# Reading a Greasy, Arginine-Rich Face: VH and VL Against a Se/S Carrier-Like Domain

## The chemical problem

The target is a putative Se/S carrier protein-like domain-containing protein from a Clostridiales bacterium. The binder is an antibody Fv, made of VH and VL. The site mixes two characters. Pro63, Ile65, Phe66, Tyr68 and Ile99 offer nonpolar surface, while Arg38, Arg39 and Arg64 bring positive charge close by. A binder has to bury the first without stranding the second.

Every structure here is computed, and so is every effect, by comparing how a structure prediction model rates the interfaces; nothing is measured. Residues are numbered sequentially along each chain, not by an antibody scheme.

Target sequence: MYKDISLFMPRRKVMEYVVAAFRSRASVVAFYEYLRNRRVNAEIVNTPKEAGVGCGLSVKFSPRIFVYVKNAVFSSGIKNFAGFFLVKTVAGRRFVKSI

Starting template: VH: QVQLVQSGAEVKKPGSSVKVSCKASGGIIRNLVISWVRQAPGQGLEWMGWILPILDLTNYAQKFQGRVIITADESSNTAYMELNSLKSEDTAVYYCAKLNVYVPKRPGLGPVEYLDIWGQGTMVTVSS VL: DIVLTQTPLSLPVSLGDQASISCRSSQSLDDGNGGIYLHWYLQKPGQSPKLLIYKTSNRASGVPDRFSGSGSGTDFTLKISRVEAEDLGVYFCSQVDQNPPTTFGAGTKLELK

This is the structural model for those sequences.
């Protein structure tokens, strides 16, 4: 039996999270800092391979604040946004879904 | 402002199921995190789960896993909570409530999440 | 799950009294974000709960300044400097920061002697 290995697990174990992918590392860092300046709990993580877009890094945050963060991407004016992806674990298997 | 209106009181027998509705107005349910919380007579509040329809995402408290089903119908702007295999200890007022994400203007305060709008509650009585 | 323990469960008062309600968390509510995400709700008789205090010490809109919250780590307190009739009801502490679940204290009933 083959084990799923997730490079995207946060410091704290979470079952669901959303990532905002960008096509450049500079955009990822800029968006992370934009959220941090607004005291949003966010983290830079590796983009899930299943997403197939971006620069390899993404900004991770809680699904519960998705509508807020979606509006923040638009309001920030930060370029090269590549999409949102929901990451969740069901029965030990990781699933990635484009939003 | 969002308002949540719930279906009326129900009397149920043990072993049956109940489905409580929660109709939203002043907002689009697709964009809301709707939680379900119950309160047994003389007892505290107990979180059951939530739904966020835009992400097609549900989350259930471990105690209710396998017995509760939370859904939303975007066309009627209504969330539902179904609790199966009812027992007398399931007698409670069932609330739906909207999660708010609030970003205070004060320096040093980050986003906070809390249940800001509550439905009026639905009394479910389970008796033989 | 994070357990929130409230004391007392019943608090008889006279109007004009000071009141103090405690909430203790089974683990620290500081997750490294510099914030403490403990909230207080008031449920008046026959009504749904309403937000009173968010993030330990911040009053929700329309909440009088006689209400104050404090605390850190695992120990939190709600105080009412001069109880009025409209303050009667059940007070709940709550946290949402952990995934999952949202949890609530058992409640403290503020009632007339």
């Amino acid at each position: 039996m083959y084990k799923d290995i997730s490079l995207f697990m946060p410091r704290r174990k979470v079952m669901e999270y959303v990532v905002a992918a960008f096509r450049s590392r500079a955009s990822v860092v800029a968006f992370y800092e934009y959220l941090r300046n607004r005291r949003v709990n966010a983290e830079i993580v590796n983009t899930p391979k299943e997403a197939g877009v971006g620069c390899g890094l993404s900004v991770k945050f809680s699904p519960r604040i998705f509508v807020y963060v979606k509006n923040a991407v638009f309001s920030s004016g930060i370029k090269n946004f590549a999409g949102f992806f929901l990451v969740k674990t069901v029965a030990g298997r990781r699933f990635v879904k484009s939003i | 402002q969002v308002q949540l209106v719930q279906s009326g009181a129900e009397v149920k027998k043990p072993g049956s199921s109940v489905k409580v509705s929660c109709k939203a107005s002043g907002g689009i349910i697709r964009n809301l995190v709707i939680s379900w919380v119950r309160q047994a007579p003389g007892q505290g509040l107990e979180w059951m789960g939530w739904i966020l329809p835009i992400l097609d995402l549900t989350n259930y408290a471990q105690k209710f896993q396998g017995r509760v089903i939370i859904t939303a119908d975007e066309s009627s702007n209504t969330a539902y909570m179904e609790l199966n295999s009812l027992k007398s200890e399931d007698t409670a007022v069932y609330y739906c409530a909207k999660l708010n994400v609030y970003v205070p203007k004060r320096p040093g305060l980050g986003p906070v999440e809390y249940l800001d709008i509550w439905g009026q509650g639905t009394m479910v009585t389970v008796s033989s | 799950d994070i357990v929130l323990t409230q004391t007392p469960l019943s608090l008889p008062v006279s109007l004009g009294d000071q009141a103090s309600i405690s909430c203790r968390s089974s683990q620290s509510l500081d997750d490294g974000n510099g914030g403490i995400y403990l909230h207080w709700y008031l449920q008046k008789p026959g009504q749904s709960p309403k937000l009173l205090i968010y993030k330990t010490s911040n009053r929700a809109s329309g909440v009088p300044d006689r209400f104050s919250g404090s605390g850190s780590g695992t120990d939190f307190t709600l105080k009412i400097s001069r109880v009025e009739a409209e303050d009667l009801g059940v007070y709940f502490c709550s946290q949402v920061d952990q995934n999952p679940p949202t949890t609530f204290g058992a409640g403290t009933k503020l009632e007339l002697k």

## CDR-H3 and the light-chain loops

Round 1 combines VH p.Asn31Lys, VH p.Pro111Tyr and VL p.Asp31Glu. The triple variant shows far poorer predicted binding, so the template stays. In the template, VH Pro111 in CDR-H3 rests against target Arg39 and Val40, while VH Asn31 and VL Asp31 only graze Val67 and Asn41. The model finds no reliable placement for the variant, so its new contacts cannot be read. The bulk of Tyr at 111 may be hard to fit, but the round cannot separate the three.

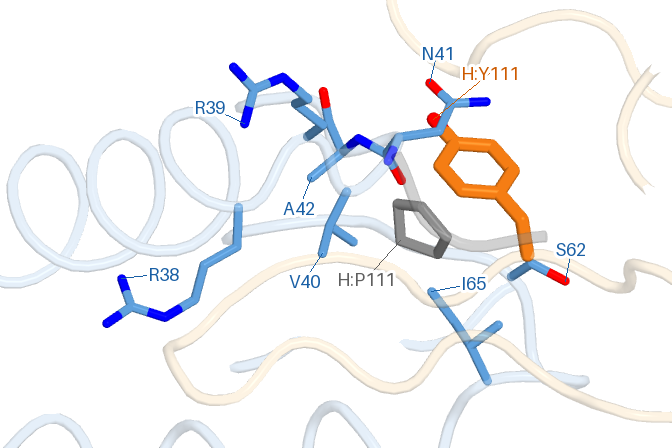
VH p.Pro111Tyr laid onto the earlier pose, old side chain gray and new one orange, with target Arg38, Arg39, Val40, Asn41, Ala42, Ser62 and Ile65 in blue. Dashes in these pictures mark polar contacts in a single prediction; the text follows the consensus of the predictions, so the two can differ.

Round 2 pairs VH p.Lys105Pro with VH p.Glu113Phe. With the template as the baseline, the pair is predicted to raise affinity for the target, and it becomes the new template. Both sit in CDR-H3. Lys105 has no steady partner, and Pro105 merely approaches Arg38. Glu113 forms a salt bridge with Arg64 and also touches Ile65; Phe113 gives up the charge pair and keeps Ile65. An aromatic ring probably suits that nonpolar neighbor, though the credit is shared.

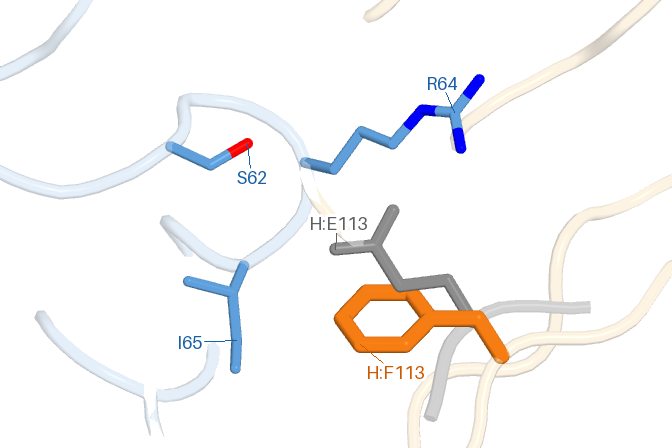
VH p.Glu113Phe, with target Ser62, Arg64 and Ile65.

Round 3 tests VL p.Gln98Tyr alone. As a result, predicted affinity falls sharply, and the substitution is dropped. Gln98, in CDR-L3, hydrogen-bonds through its side chain to the backbone of Asn41, and through its own backbone to Ser62. The Tyr variant has no dependable pose. Tyr is larger and lacks the amide group, so it probably cannot replace Gln directly in this setting.

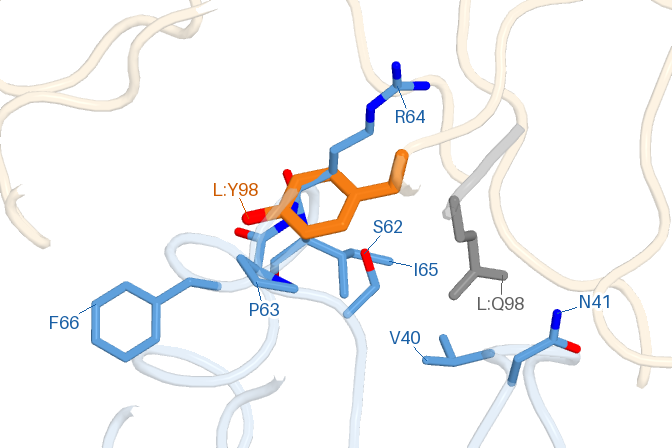
VL p.Gln98Tyr laid onto the earlier pose, with target Val40, Asn41, Ser62, Pro63, Arg64, Ile65 and Phe66.

Round 4 joins VH p.Leu99Trp and VL p.Pro101Glu. The pair is likely a setback by the model's estimate, and the template is kept. Leu99 in CDR-H3 lies against Arg64, but Trp99 finds no lasting partner. Meanwhile Glu101 in CDR-L3 gains a salt bridge with Arg64, which Pro101 only brushes. A matched charge evidently does not rescue the pair as a whole; which substitution costs more remains open.

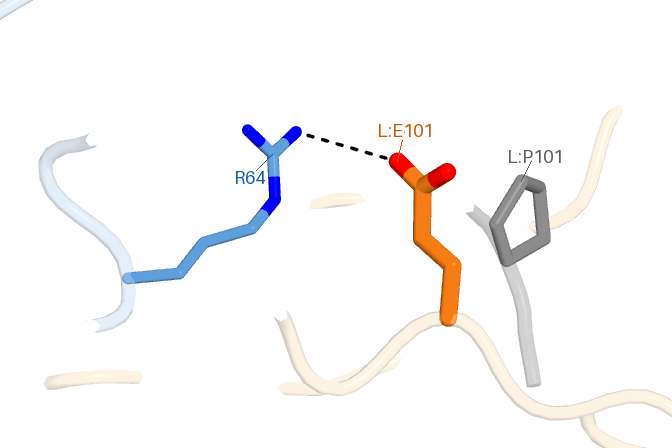
VL p.Pro101Glu, with the old binder laid onto the new pose and target Arg64 shown.

## The CDR-H2 ridge and the middle of CDR-H3

Round 5 makes one substitution, VH p.Leu52Trp. Predicted affinity class: severely compromised. The template therefore keeps Leu52, a CDR-H2 residue lightly touching Pro63 and Phe66. No trustworthy pose emerges with Trp. The surface is nonpolar, so polarity is not the obvious problem; the much larger side chain may simply be too big.

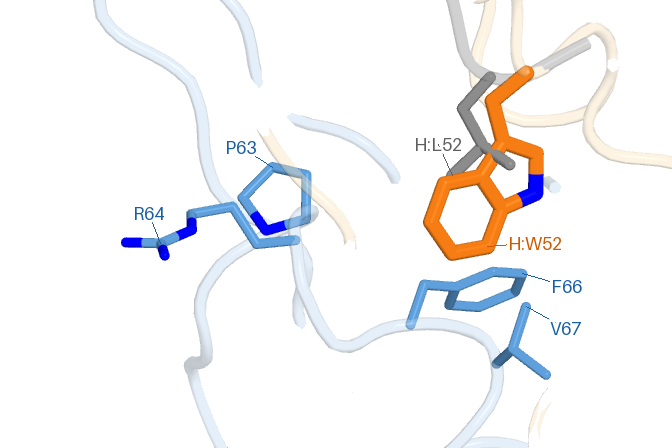
VH p.Leu52Trp, with target Pro63, Arg64, Phe66 and Val67.

Round 6 brings together VH p.Leu57Asn and VL p.Gly34Val. The double variant shows far poorer predicted binding and is not carried forward. Leu57, in CDR-H2, lies against Glu16, Pro63, Leu86 and Lys88, whereas VL Gly34 in CDR-L1 has no steady contact. The variant's pose is unreliable. Losing nonpolar surface at 57 is a plausible cause, but the Gly34 change is not ruled out.

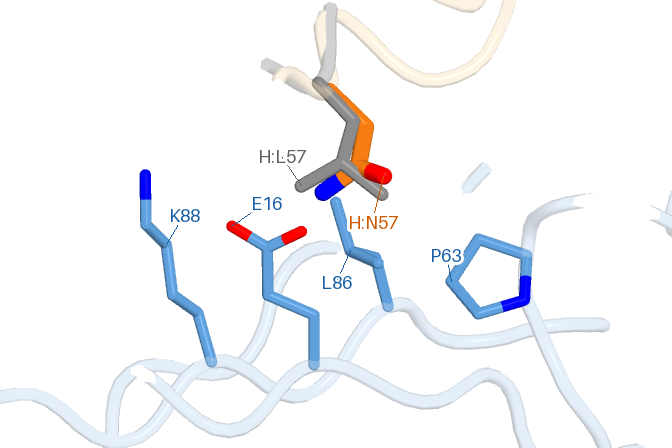
VH p.Leu57Asn, with target Glu16, Pro63, Leu86 and Lys88.

Round 7 examines VH p.Val103Tyr. With the template as the baseline, this substitution is predicted to lower affinity for the target, so Val103 stays. This CDR-H3 residue nestles against Val40, Ile65 and Tyr68; Tyr103 retains only Tyr68. VH Pro111 also loses Arg39 and Val40, and the salt bridge from VH Asp56 to Lys97 disappears. The larger side chain probably disturbs its surroundings more than its ring repays.

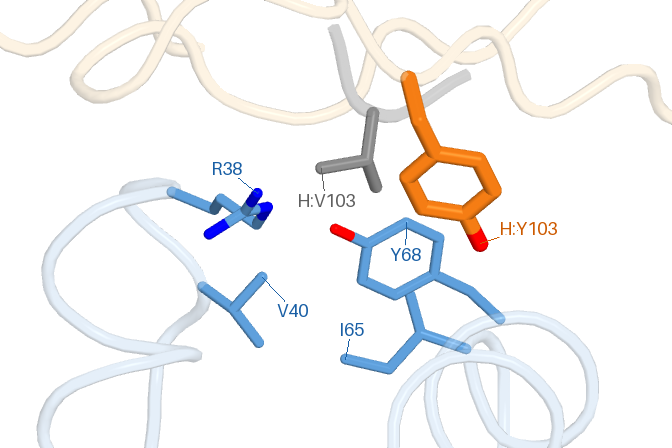
VH p.Val103Tyr, with target Arg38, Val40, Ile65 and Tyr68.

Round 8 combines VH p.Gly108Gln and VH p.Pro111Arg. As a result, predicted affinity drops steeply, and the template is unchanged. Gly108 makes a backbone-to-backbone hydrogen bond with Asn37, and Pro111 touches Arg39, Val40 and Ile65. Neither new residue can be placed with confidence. Arg111 would add positive charge near Arg39, a likely source of repulsion, although Gln108 may contribute.

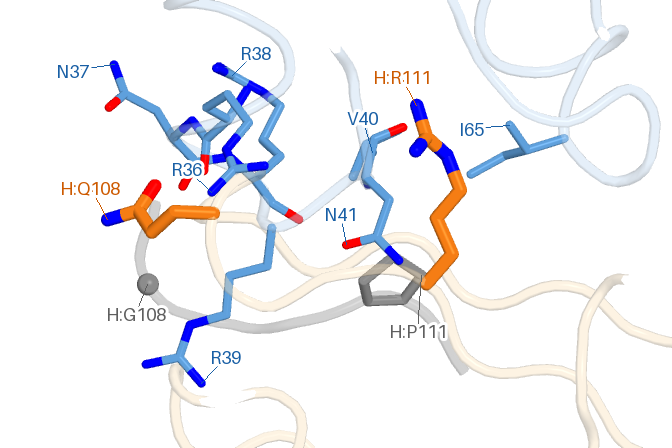
VH p.Pro111Arg and p.Gly108Gln laid onto the earlier pose, with target Arg36, Asn37, Arg38, Arg39, Val40, Asn41 and Ile65.

## CDR-H1, the Ile99 side and the loop bases

Round 9 turns to CDR-H1 with VH p.Leu32Tyr. The substitution is likely an improvement in the model's view, and Tyr32 joins the template. Neither Leu32 nor Tyr32 has a steady contact with the target. The contacts therefore do not explain the gain; an effect within the binder is possible but not shown.

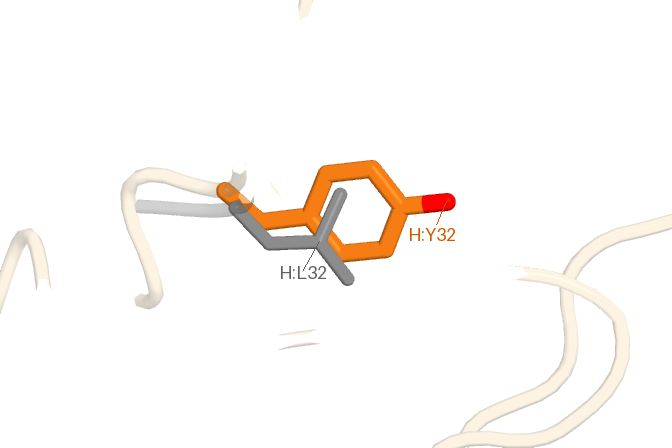
VH p.Leu32Tyr, with no target residue close enough to be drawn.

Round 10 tries VH p.Leu55Arg. Predicted affinity class: severely compromised. The template retains Leu55, whose CDR-H2 side chain sits against Pro63, Phe66 and Ile99. The Arg variant yields no dependable pose. A charged side chain is a poor match for this nonpolar cluster, which likely accounts for the loss.

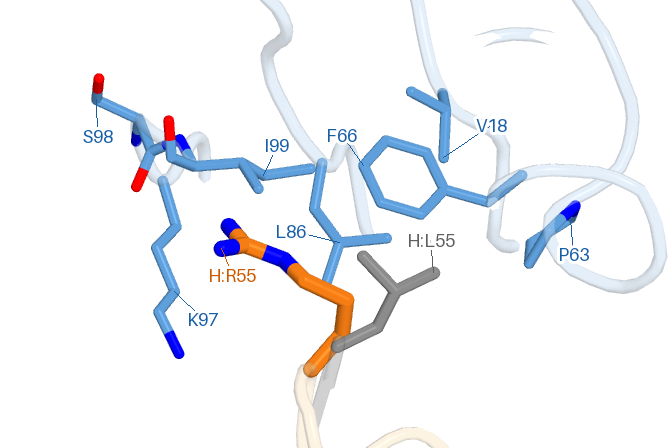
VH p.Leu55Arg laid onto the earlier pose, with target Val18, Pro63, Phe66, Leu86, Lys97, Ser98 and Ile99.

Round 11 pairs VH p.Val101Leu with VL p.Asp31Ala. The double variant shows poorer predicted binding, and the template stands. In CDR-H3, Leu101 keeps Ile65 and adds Tyr68, yet VH Asn59 loses its hydrogen bond to Glu16 and VL Gln98 loses its backbone bond to Ser62. In CDR-L1, Asp31 gives up a light touch on Arg39. A local nonpolar gain seems outweighed elsewhere, with the cause unresolved between the two.

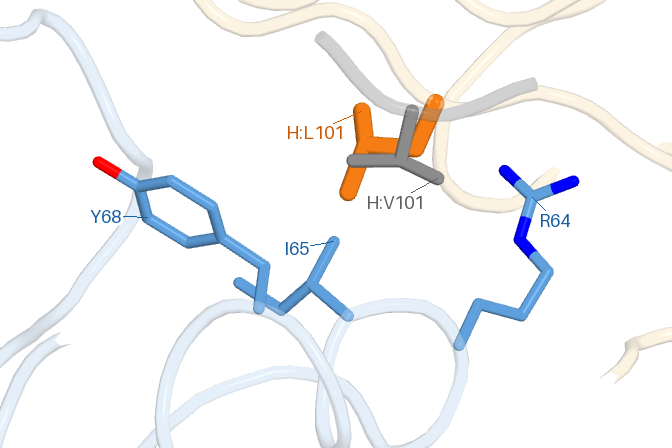
VH p.Val101Leu, with target Arg64, Ile65 and Tyr68.

Round 12 couples VH p.Trp50Met and VH p.Gly110Thr. With the template as the baseline, the pair is predicted to lower affinity for the target greatly, and both are rejected. Trp50 in CDR-H2 stacks its bulk against Arg64, while Gly110 in CDR-H3 just reaches Arg38 and Arg39. The variant has no reliable pose. Met lacks the aromatic surface of Trp, a possible reason, but Thr110 could matter too.

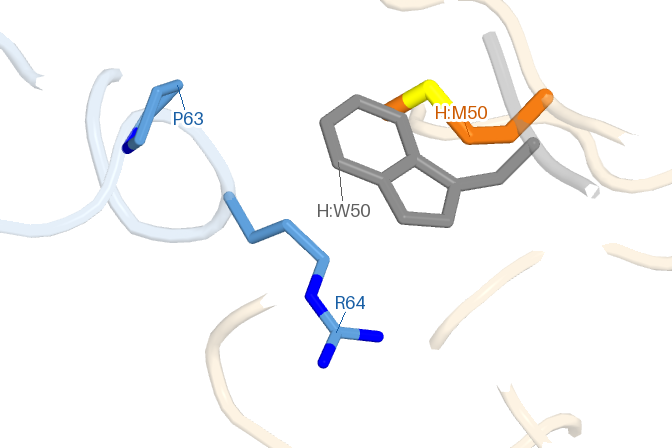
VH p.Trp50Met, with target Pro63 and Arg64.

## The light-chain edge and the outer loops

Round 13 is a single CDR-L1 substitution, VL p.Asn33Ser. As a result, predicted affinity holds, and the template keeps Asn33. Asn33 lies against Arg39; the smaller Ser33 scarcely reaches it. VL Pro100 gains a backbone hydrogen bond to Arg64, which may offset the loss.

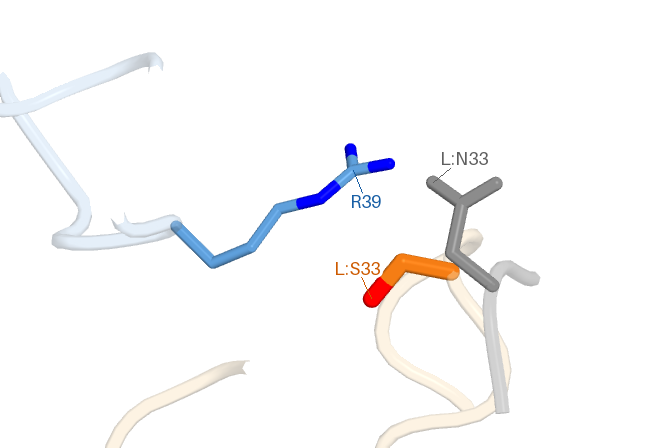
VL p.Asn33Ser, with target Arg39.

Round 14 places an acid in CDR-H2 with VH p.Thr58Asp. The substitution is likely a setback, the model suggests, so Thr58 remains. Thr58 sits at the fringe near Glu16, while Asp58 only nears Tyr2. Negative charge close to Glu16 is probably unwelcome, even though VL Asn33 gains a backbone hydrogen bond to Arg39.

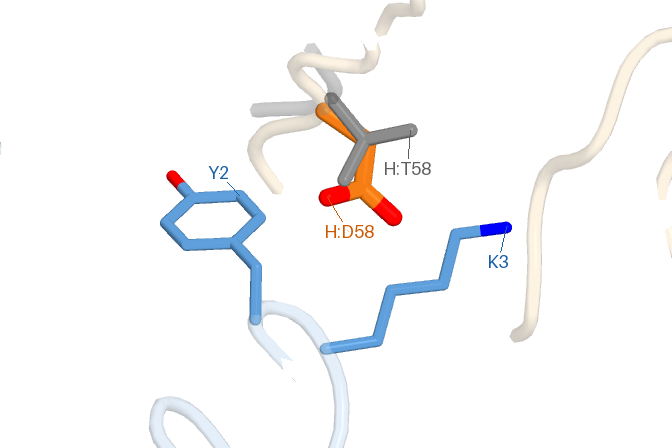
VH p.Thr58Asp, with target Tyr2 and Lys3.

Round 15 combines VH p.Leu109Glu, VL p.Gln98Tyr and VL p.Pro101Arg. Predicted affinity class: improved. All three enter the template. The binder shifts on the target. Glu109 lies near Arg38, and Tyr98 exchanges the Asn41 and Ser62 bonds for light touches on Arg38, Arg39 and Ile65. Arg101 has no steady contact. VH Leu52 now meets Phe66 and Val67, and VH Ile54 reaches Ile99. Acid near Arg38 is a sensible match, but no single substitution earns the credit. Tyr98, so costly alone in round 3, is tolerated in this new setting.

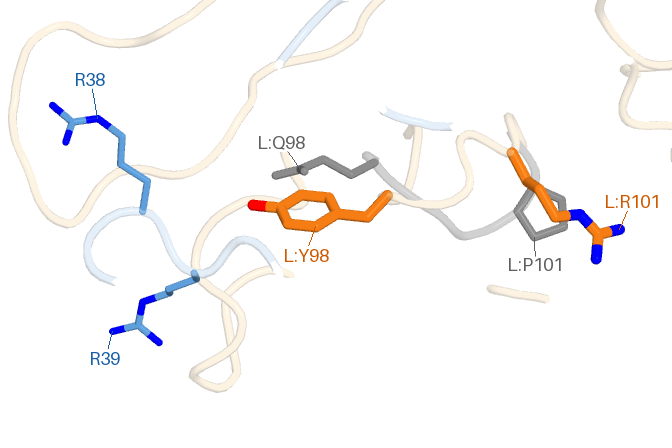
VL p.Gln98Tyr and p.Pro101Arg, with the old binder laid onto the new pose and target Arg38 and Arg39 shown.

Round 16 changes CDR-H3 through VH p.Tyr102Arg and VH p.Pro104Ser. The double variant shows better predicted binding and becomes the template. Arg102, like Tyr102, stays at the margin of Tyr68. Ser104 makes a backbone hydrogen bond to Arg38, where Pro104 has only a slight touch, and VH Val103 gains Ser75. The added hydrogen bond may help, though the two substitutions are not separated.

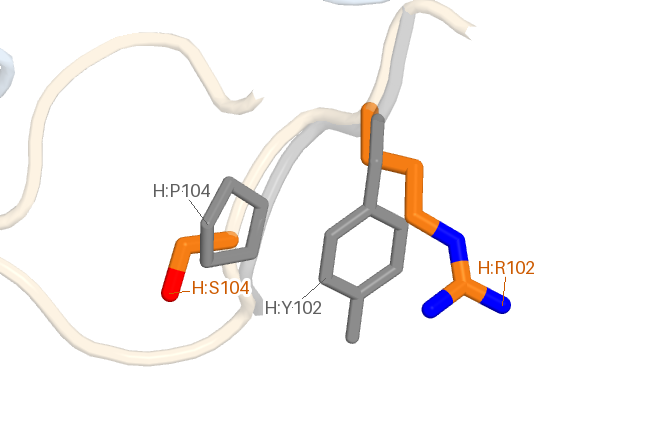
VH p.Pro104Ser and p.Tyr102Arg, with no target residue close enough to be drawn.

## The whole interface

The template from round 16 is the overall best, predicted to bind far better than the start. Whether it truly binds is unknown.

Final design: VH: QVQLVQSGAEVKKPGSSVKVSCKASGGIIRNYVISWVRQAPGQGLEWMGWILPILDLTNYAQKFQGRVIITADESSNTAYMELNSLKSEDTAVYYCAKLNVRVSPRPGEGPVFYLDIWGQGTMVTVSS VL: DIVLTQTPLSLPVSLGDQASISCRSSQSLDDGNGGIYLHWYLQKPGQSPKLLIYKTSNRASGVPDRFSGSGSGTDFTLKISRVEAEDLGVYFCSQVDYNPRTTFGAGTKLELK

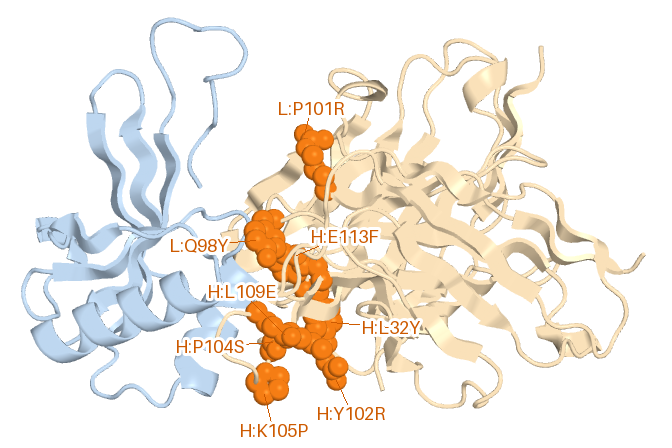
The whole final complex, target pale blue and binder pale orange, with side chains that differ from the start as orange spheres.

## What this target wants from a binder

The predictions favor a nonpolar CDR-H2 ridge. VH Leu52, Ile54 and Leu55 cover Phe66, with Leu55 also meeting Pro63 and Ile99. Position 55 should stay nonpolar, and position 52 should avoid Trp. Leu57 and Trp50 look worth keeping, but their replacements were tested only alongside other substitutions.

In CDR-H3, a compact Val103 suits the pocket around Tyr34, Tyr68 and Ala72 better than Tyr does. Val101 and Phe113 add nonpolar contact with Tyr68. Pro111 is best left alone: Tyr and Arg both appear in much weaker variants, though never by themselves. Gly108 supplies backbone hydrogen bonds to Asn37 and Arg39, and Ser104 another to Arg38.

Around the arginines, charge needs care. Glu109 belongs to an improved combination, yet a new salt bridge to Arg64 does not save round 4, and Phe113 in place of Glu belongs to a better pair. Avoid acid at VH 58, near Glu16. In VL, position 33 tolerates Ser, while Tyr98 depends on its context. VH Tyr32 helps without touching the target, a reminder that contacts alone do not account for every predicted gain.